Scientist: Which surface of the target does the binder cover?

Colleague: A stretch of beta strands and neighbouring loops on a DUF5980 family protein from Actinomycetes. It has leucine and tyrosine side chains in the middle and more polar groups toward the edges.

Scientist: The target sequence, possibly one domain of the protein, is: MRLALGLTIGLALALFSGPPAAAAGGATSATYDAAPVTWKLLDYQQAICVDTRYGRSTYFLIVIQGSWSAPIEVTARELPAGSTAGTPHAFIPPGSNDDHNVLTLVPVVVPPTPIGVYGAVLWASDAVETQTVPITIRVQERCP

The starting design, a 64-residue minibinder, is: GLDFELFQELLEKYQDYFEPFFNGPVPEKEAREFLEKIVEELAKNGDDEYADALQNFIDQIFDQ

Folding the sequences together gives this model.
């Protein structure tokens, strides 16, 4: 009676308390609780310069690696205030990559913006997994 | 990090060259072939420095 209660309470508490005790190794419980990620938004640390007086209309490169079973939506987020990001193809269908990667462009319009360095992201989601990679927008009086 | 300024400059200045990229996602093999054709066009026009820079960008993107 005591052994059965102690074992069941211990296992139940571990399951309720967190992922580390539920798996063979505590460090891997979060990985197993989250479905394995099968695709990746590649990070090239893209950066642009924008003239503070005029803004800029440009494009950022999206590269997706791997395999996916639902369309991946892509855009840019956390842009300077008043910016827009177009998505000429809102979704990247499964199988769009050959046997490697798939590429597309995200059009971005940055309006006249106060001088500064702005961290933004490229954003990709298949509705279950969401990934971001950093981009940098340098706003200056004169771009080189 | 990789400086994309030359690539964005080419996209902005030579939009017609990059038309396939605006019509949908492009598989890596086709994207590489297409960008290398732009390198050839730049070299043909005497824009050797732009051609070399774009080729270096292609190599960095695809040959990680």
């Amino acid at each position: 009676m005591r052994l059965a209660l102690g074992l069941t309470i211990g296992l139940a508490l571990a399951l309720f308390s967190g992922p580390p005790a539920a798996a063979a190794g505590g460090a891997t419980s979060a990985t197993y609780d989250a479905a394995p990620v099968t695709w990746k938004l590649l990070d090239y640390q893209q950066a642009i310069c924008v003239d503070t007086r005029y803004g800029r209309s440009t494009y950022f490169l999206i590269v997706i690696q791997g395999s996916w079973s639902a369309p991946i939506e892509v855009t840019a987020r956390e842009l300077p205030a008043g910016s827009t990001a177009g998505t000429p193809h809102a979704f990247i269908p499964p199988g769009s990559n050959d046997d490697h990667n798939v590429l597309t462009l995200v059009p971005v319009v940055v309006p006249p913006t106060p001088i500064g360095v702005y961290g933004a992201v490229l954003w990709a989601s298949d509705a279950v997994e969401t990934q971001t990679v950093p981009i940098t927008i340098r706003v200056q009086e004169r771009c080189p | 990090g990789l400086d994309f300024e030359l690539f964005q400059e080419l996209l902005e200045k030579y939009q017609d060259y990059f038309e396939p990229f605006f019509n949908g996602p492009v598989p890596e093999k086709e994207a590489r072939e297409f960008l290398e054709k732009i390198v050839e066009e730049l070299a043909k026009n005497g824009d050797d420095e732009y051609a070399d820079a774009l080729q270096n960008f292609i190599d960095q993107i695809f040959d990680q």

How are mutations judged?

Colleague: Each is made on the best design so far and compared with it. All structures and outcomes are computed, with no assay behind them.

Scientist: The first trial is Gly1→His, at the binder's N-terminus. Does it help or hurt binding?

Colleague: Neither, by prediction. Glycine only grazes the target's Tyr44 and Gln45, and histidine finds no lasting partner, so little seems to be at stake. The starting design stays.

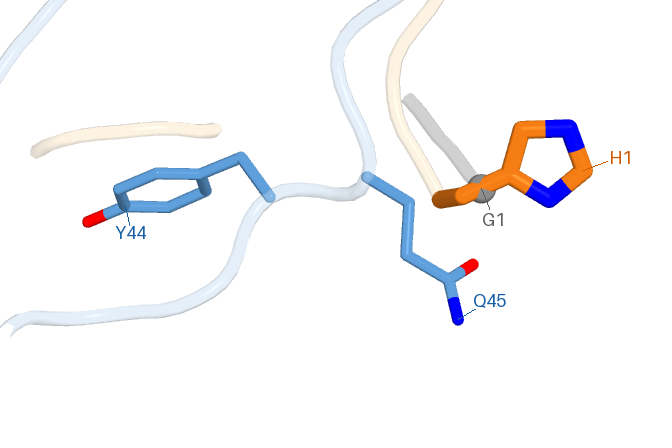
Gly1→His near target Tyr44 and Gln45, with the old side chain gray, the new one orange and target residues blue. In every panel, a dashed line is a polar contact in that particular model; the text goes by what most predictions agree on, which may be fewer bonds.

Scientist: Does Ile61→Val, in the binder's fourth helix, outperform the starting design?

Colleague: No, they are predicted to perform alike. Isoleucine lies against the target's Tyr44 and Leu61, and its backbone hydrogen-bonds to Tyr44. The shorter valine keeps only the packing with Tyr44, which apparently suffices. Isoleucine stays.

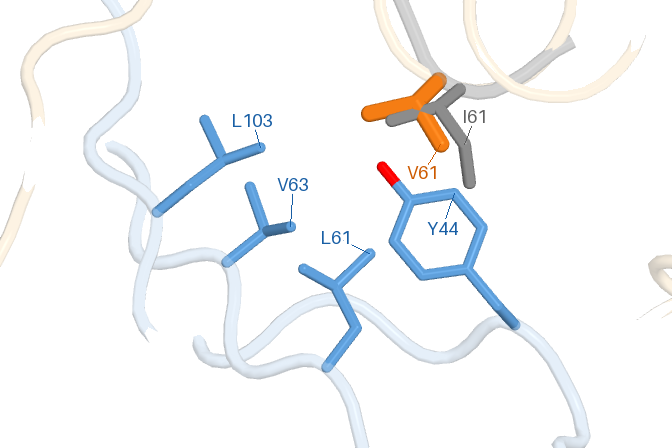
Ile61→Val with target Tyr44, Leu61, Val63 and Leu103.

Scientist: Is Glu12→Lys, in the first helix, favourable or unfavourable?

Colleague: Unfavourable, in the prediction. Glutamate forms a salt bridge with the target's Arg56, and both touches and hydrogen-bonds to Thr58. Lysine holds neither partner, and its positive charge probably suits the arginine poorly. The binder's Gln8 picks up a bond to Thr58, but its Leu11 and Phe21 lose some hydrophobic contact. Glutamate stays.

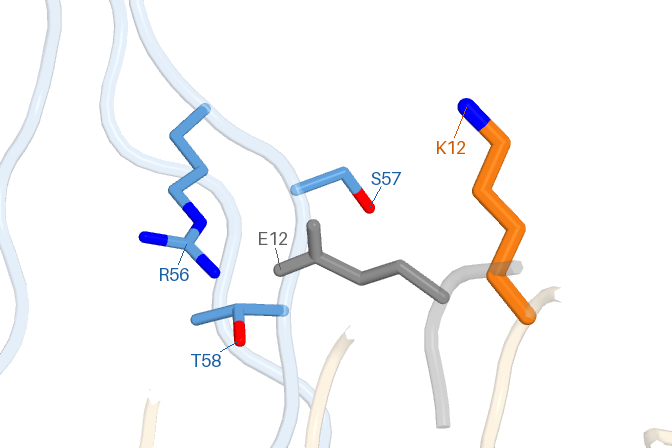
Glu12→Lys with target Arg56, Ser57 and Thr58.

Scientist: What does Gln8→Ala, in the same helix, do to binding?

Colleague: It is predicted to help. Glutamine hydrogen-bonds to the backbone of the target's Tyr59, whereas alanine just brushes Ile48, Arg56, Thr58 and Tyr59. Losing a bond cannot itself explain a gain, but a small side chain may let the helix settle more comfortably against the strands. This becomes the best design so far.

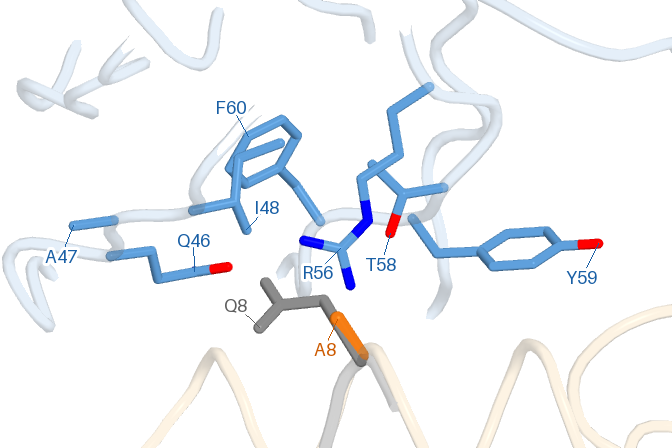
Gln8→Ala with target residues including Ile48, Arg56, Thr58 and Tyr59.

Scientist: Does Glu9→Gln, next door, improve on that design?

Colleague: No, their computed binding is similar. Glutamate only skims the target's Arg56, and glutamine skims Arg56 and Pro144. With no salt bridge to lose, the charge seems dispensable. The mutation is not kept.

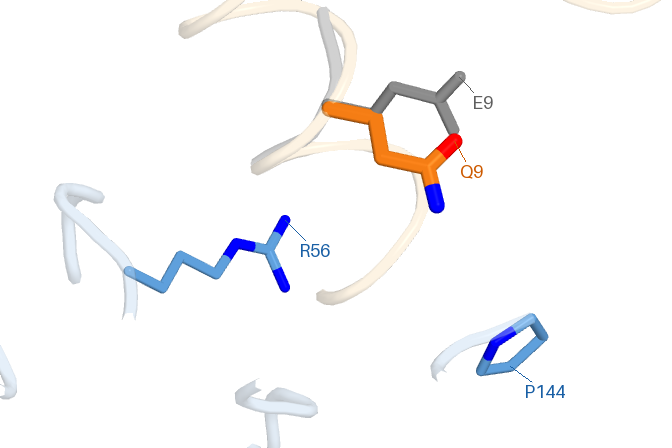
Glu9→Gln with target Arg56 and Pro144.

Scientist: Is Glu28→Arg, in the third helix, favourable?

Colleague: It is predicted to be unfavourable. Both residues rest against the target's His100 and Asn101 and pair backbone to backbone with Asn101. Glutamate makes further hydrogen bonds to that residue's backbone and side chain, which arginine loses, probably because its side chain cannot accept them. The binder's Phe21 also leaves target Leu103. Glu28 stays.

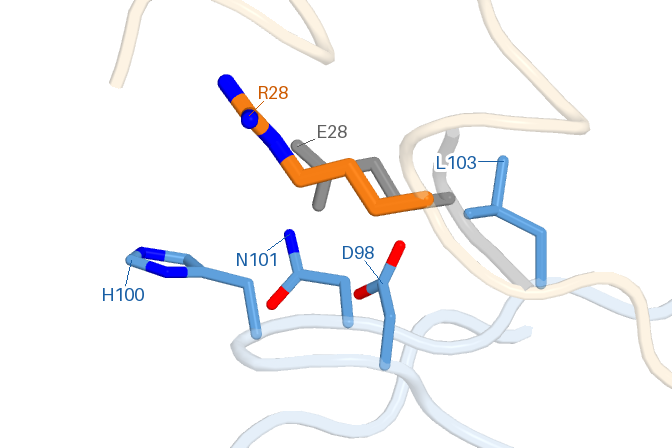
Glu28→Arg with target Asp98, His100, Asn101 and Leu103.

Scientist: Back in the first helix, does Glu12→His help or hurt?

Colleague: It hurts predicted binding. Like lysine, histidine gives up the target's Arg56 and Thr58, and new contact between binder Glu5 and target Ile48 does not compensate. Histidine is usually neutral, so the common problem is probably the missing carboxylate, beyond any repulsion. Glu12 stays.

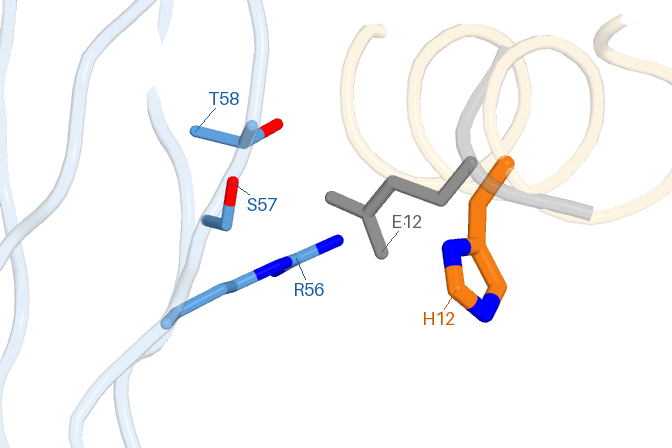
Glu12→His with target Arg56, Ser57 and Thr58.

Scientist: Does Glu9→Trp outperform the best design so far?

Colleague: No, the two are modelled as about equal. Despite its large ring, tryptophan stays as marginal to the target's Arg56 as glutamate is. Elsewhere, the binder's Phe7 replaces its Phe57 against target Leu61. Position 9 seems to lie at the rim, with room to spare. Glutamate remains.

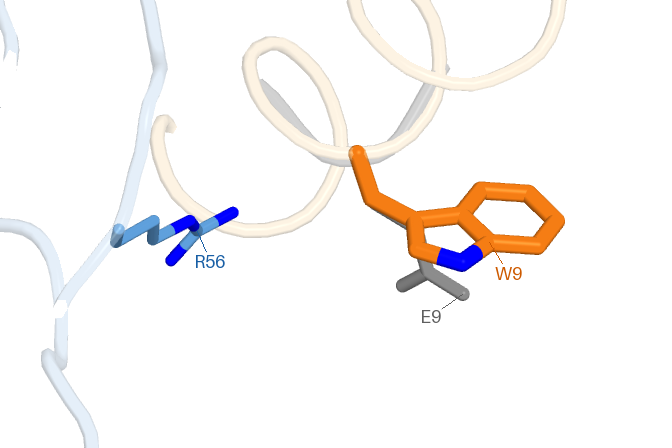
Glu9→Trp with target Arg56.

Scientist: How favourable is Asn23→Asp, in the loop after the second helix?

Colleague: It looks neutral in the prediction. In the best design so far, asparagine has only a glancing contact with the target's His89, and aspartate has the same. The added charge finds no firm partner, and it is not adopted.

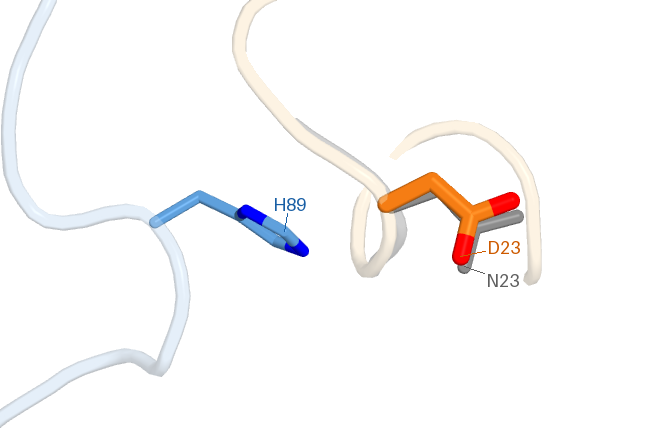
Asn23→Asp with target His89.

Scientist: Does Glu5→Leu, in the first helix, help or hurt?

Colleague: It is expected to hurt. Glutamate forms a salt bridge with the target's Arg56 and hydrogen-bonds to the backbone of Cys49. Leucine trades these for packing against Ile48 and Cys49, apparently a poor exchange. At the target's Tyr44, binder Leu2 gains a backbone bond while Phe4 loses contact. Glu5 stays.

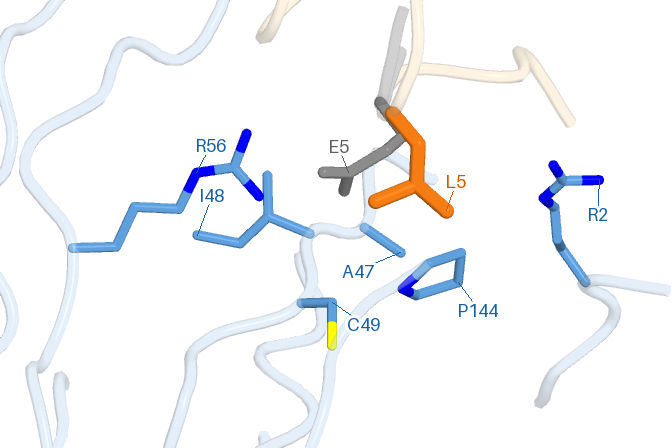
Glu5→Leu with target residues including Ile48, Cys49 and Arg56.

Scientist: Does Leu11→Ile, further along that helix, outperform the best design so far?

Colleague: Yes, it is predicted to. Both isomers nestle against the target's Tyr59 and Leu105, so the visible changes lie elsewhere. Binder Phe7 now meets target Leu61 and Glu12 meets Tyr59, while Phe21 leaves Leu103. Branching closer to the backbone may adjust how the helix sits, though the contacts do not settle the cause. Ile11 joins Ala8 in the best design so far.

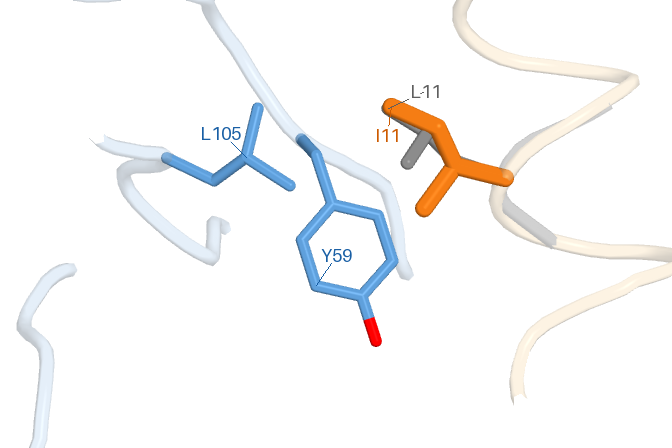
Leu11→Ile with target Tyr59 and Leu105.

Scientist: Is Pro27→Leu, just before the third helix, favourable?

Colleague: No, the prediction is unfavourable. Proline lightly touches the target's Ser96, Asp98, Asn101 and Val102, while leucine leans on Ser96 and Asn97. That polar loop offers a greasy side chain little, and proline's rigidity may help position the binder's neighbouring Val26 and Glu28 for their backbone bonds. Proline stays.

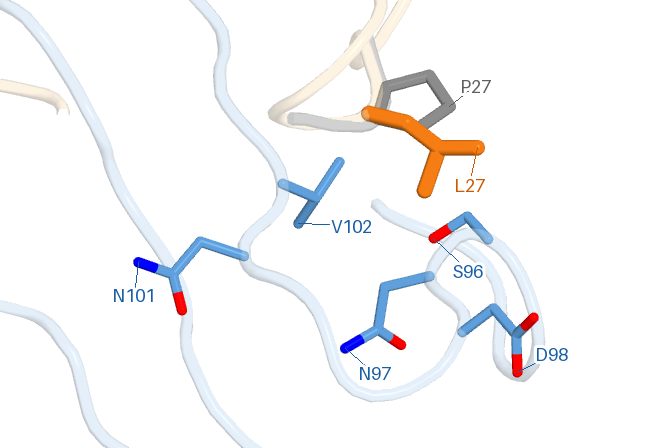
Pro27→Leu with target Ser96, Asn97, Asp98, Asn101 and Val102.

Scientist: Does Phe22→Ile, in the second helix, help or hurt?

Colleague: Neither, as modelled. Isoleucine covers the target's Tyr59 and Leu105 as phenylalanine does, so an aromatic ring seems optional. The binder's Gln15, Phe18 and Phe21 gain packing while Phe7 and Glu12 lose some, which may balance out. Phe22 remains.

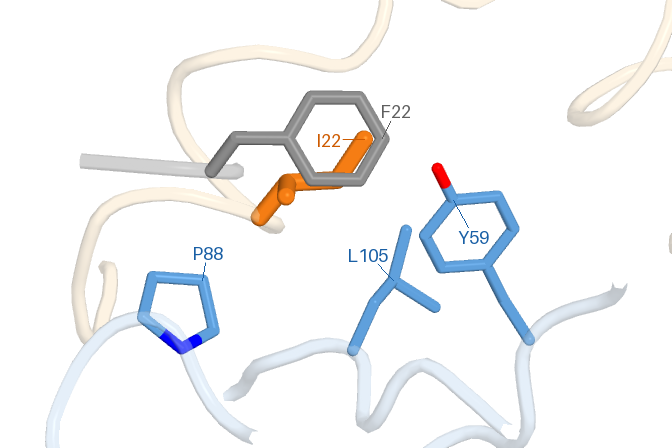
Phe22→Ile with target Tyr59, Pro88 and Leu105.

Scientist: With Ile11 in place, does Glu5→Leu outperform the best design so far?

Colleague: No, it is again predicted to underperform. Leucine rests against the target's Ile48 but forfeits the bonds to Arg56 and Cys49, and nearby packing reshuffles. The same result in both backgrounds suggests that this site needs its polar interactions. Glu5 stays.

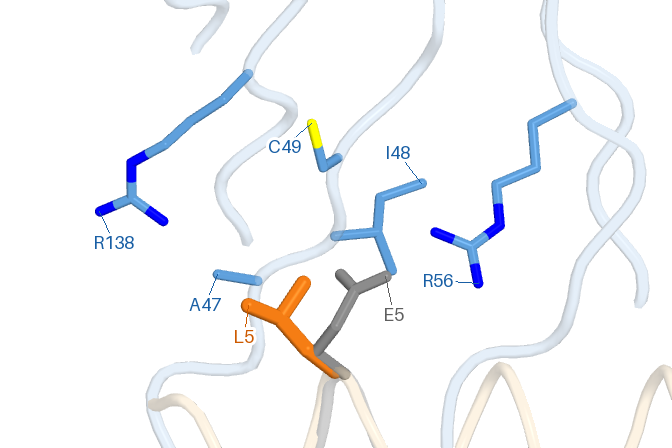
Glu5→Leu with target residues including Ala47, Ile48, Cys49 and Arg56.

Scientist: Is Asn23→Lys favourable or unfavourable?

Colleague: Neither, computationally. Asparagine's faint contact with the target's His89 disappears, and lysine settles on nothing else. Since aspartate is also tolerated, this loop position seems indifferent to charge. Asparagine is retained.

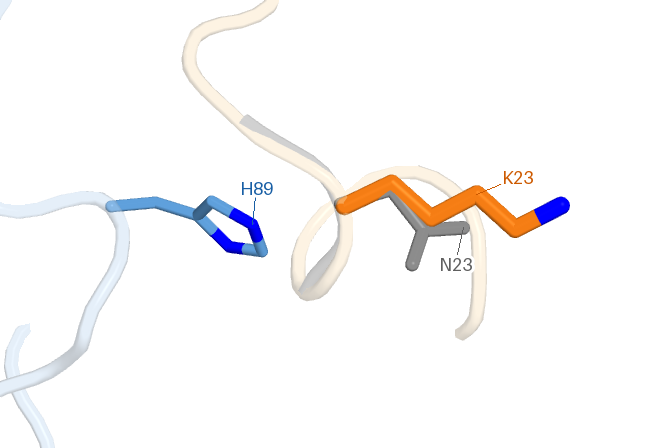
Asn23→Lys with target His89.

Scientist: Does Glu9→Gln help or hurt now that Ile11 is present?

Colleague: It still makes no clear predicted difference. Glutamate sits at the fringe of the target's Arg56, and glutamine at the fringe of Arg56 and Pro144, with no firm bond in either case. Glu9 remains.

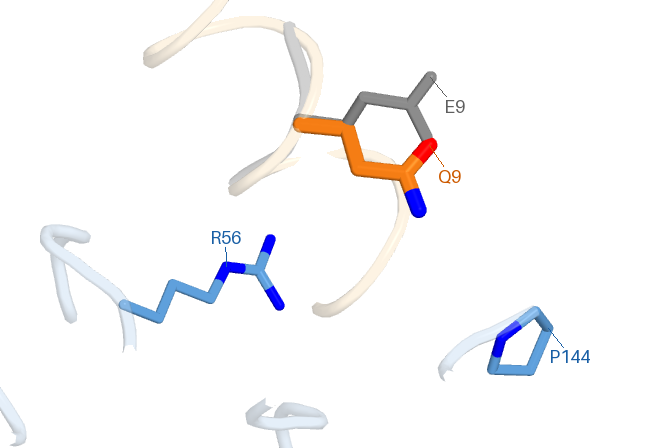
Glu9→Gln with target Arg56 and Pro144.

Scientist: Does Leu2→Val, near the N-terminus, beat the best design so far?

Colleague: No, they come out alike in the prediction. Leucine reaches the target's Tyr44 and the shorter valine does not, while binder Glu12 also slips off Tyr59. Neither contact seems essential. Leucine stays.

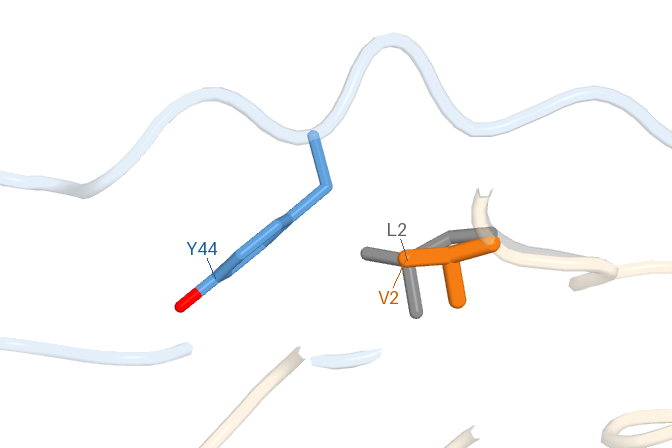
Leu2→Val with target Tyr44.

Scientist: Is Glu28→Gln favourable or unfavourable?

Colleague: Its predicted effect is neutral. Glutamine keeps the packing with the target's His100 and Asn101, the backbone pairing and the hydrogen bond to Asn101's side chain, losing only the extra bond to its backbone. Set beside arginine, this suggests that a similarly sized hydrogen-bond acceptor matters more than negative charge. Glu28 is retained.

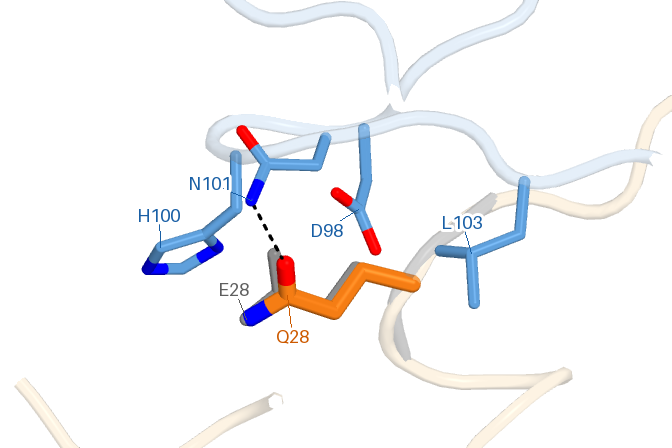
Glu28→Gln with target Asp98, His100, Asn101 and Leu103.

Scientist: Does Ala8→Leu help or hurt?

Colleague: It hurts predicted binding by a large margin. Alanine sits lightly among the target's Ile48, Arg56, Thr58 and Tyr59, whereas leucine presses against Tyr59. Binder Phe7 and Glu12 lose packing, while Phe21 and Ile61 gain some. Alanine fares better than both glutamine and leucine, so space is probably tight here, and bulk may shift the helix. Ala8 stays.

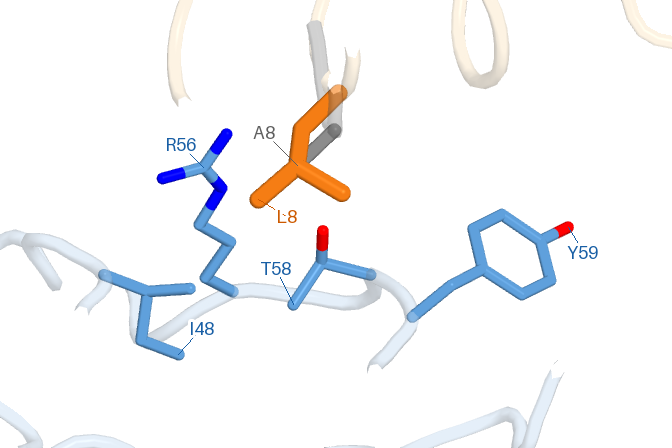
Ala8→Leu with target Ile48, Arg56, Thr58 and Tyr59.

Scientist: Which design is best overall?

Colleague: The one carrying Gln8→Ala and Leu11→Ile. It is predicted to bind far better than the start, with a confidently modelled interface. Its sequence is: GLDFELFAELIEKYQDYFEPFFNGPVPEKEAREFLEKIVEELAKNGDDEYADALQNFIDQIFDQ

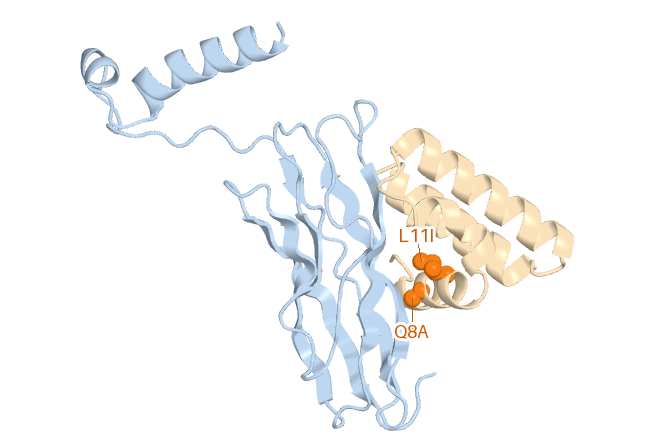
The final complex, with the target pale blue, the binder pale orange and the side chains that differ from the start as orange spheres.

Scientist: So what does this target want from a binder?

Colleague: The predictions favour hydrophobic cover across the strands, with polar anchors on either side. The binder's Ile11 and Phe22 cover target Tyr59 and Leu105. Isoleucine is preferred to leucine at 11, and serves about as well as phenylalanine at 22. Binder Phe4, Phe7, Phe21, Ala31, Ile61 and Phe62 extend the cover over target Tyr44, Leu61, Leu103 and Leu105, though of these only Ile61 is varied.

On one side, the predictions favour glutamates at binder positions 5 and 12, both paired with target Arg56, with a small alanine between them at 8. On the other, they favour proline at 27 and glutamate or glutamine at 28, bonding to target Asn101. Binder positions 1, 2, 9 and 23 tolerate the substitutions tried.

They argue against bulk at 8, leucine at 5 or 27, lysine or histidine at 12, and arginine at 28.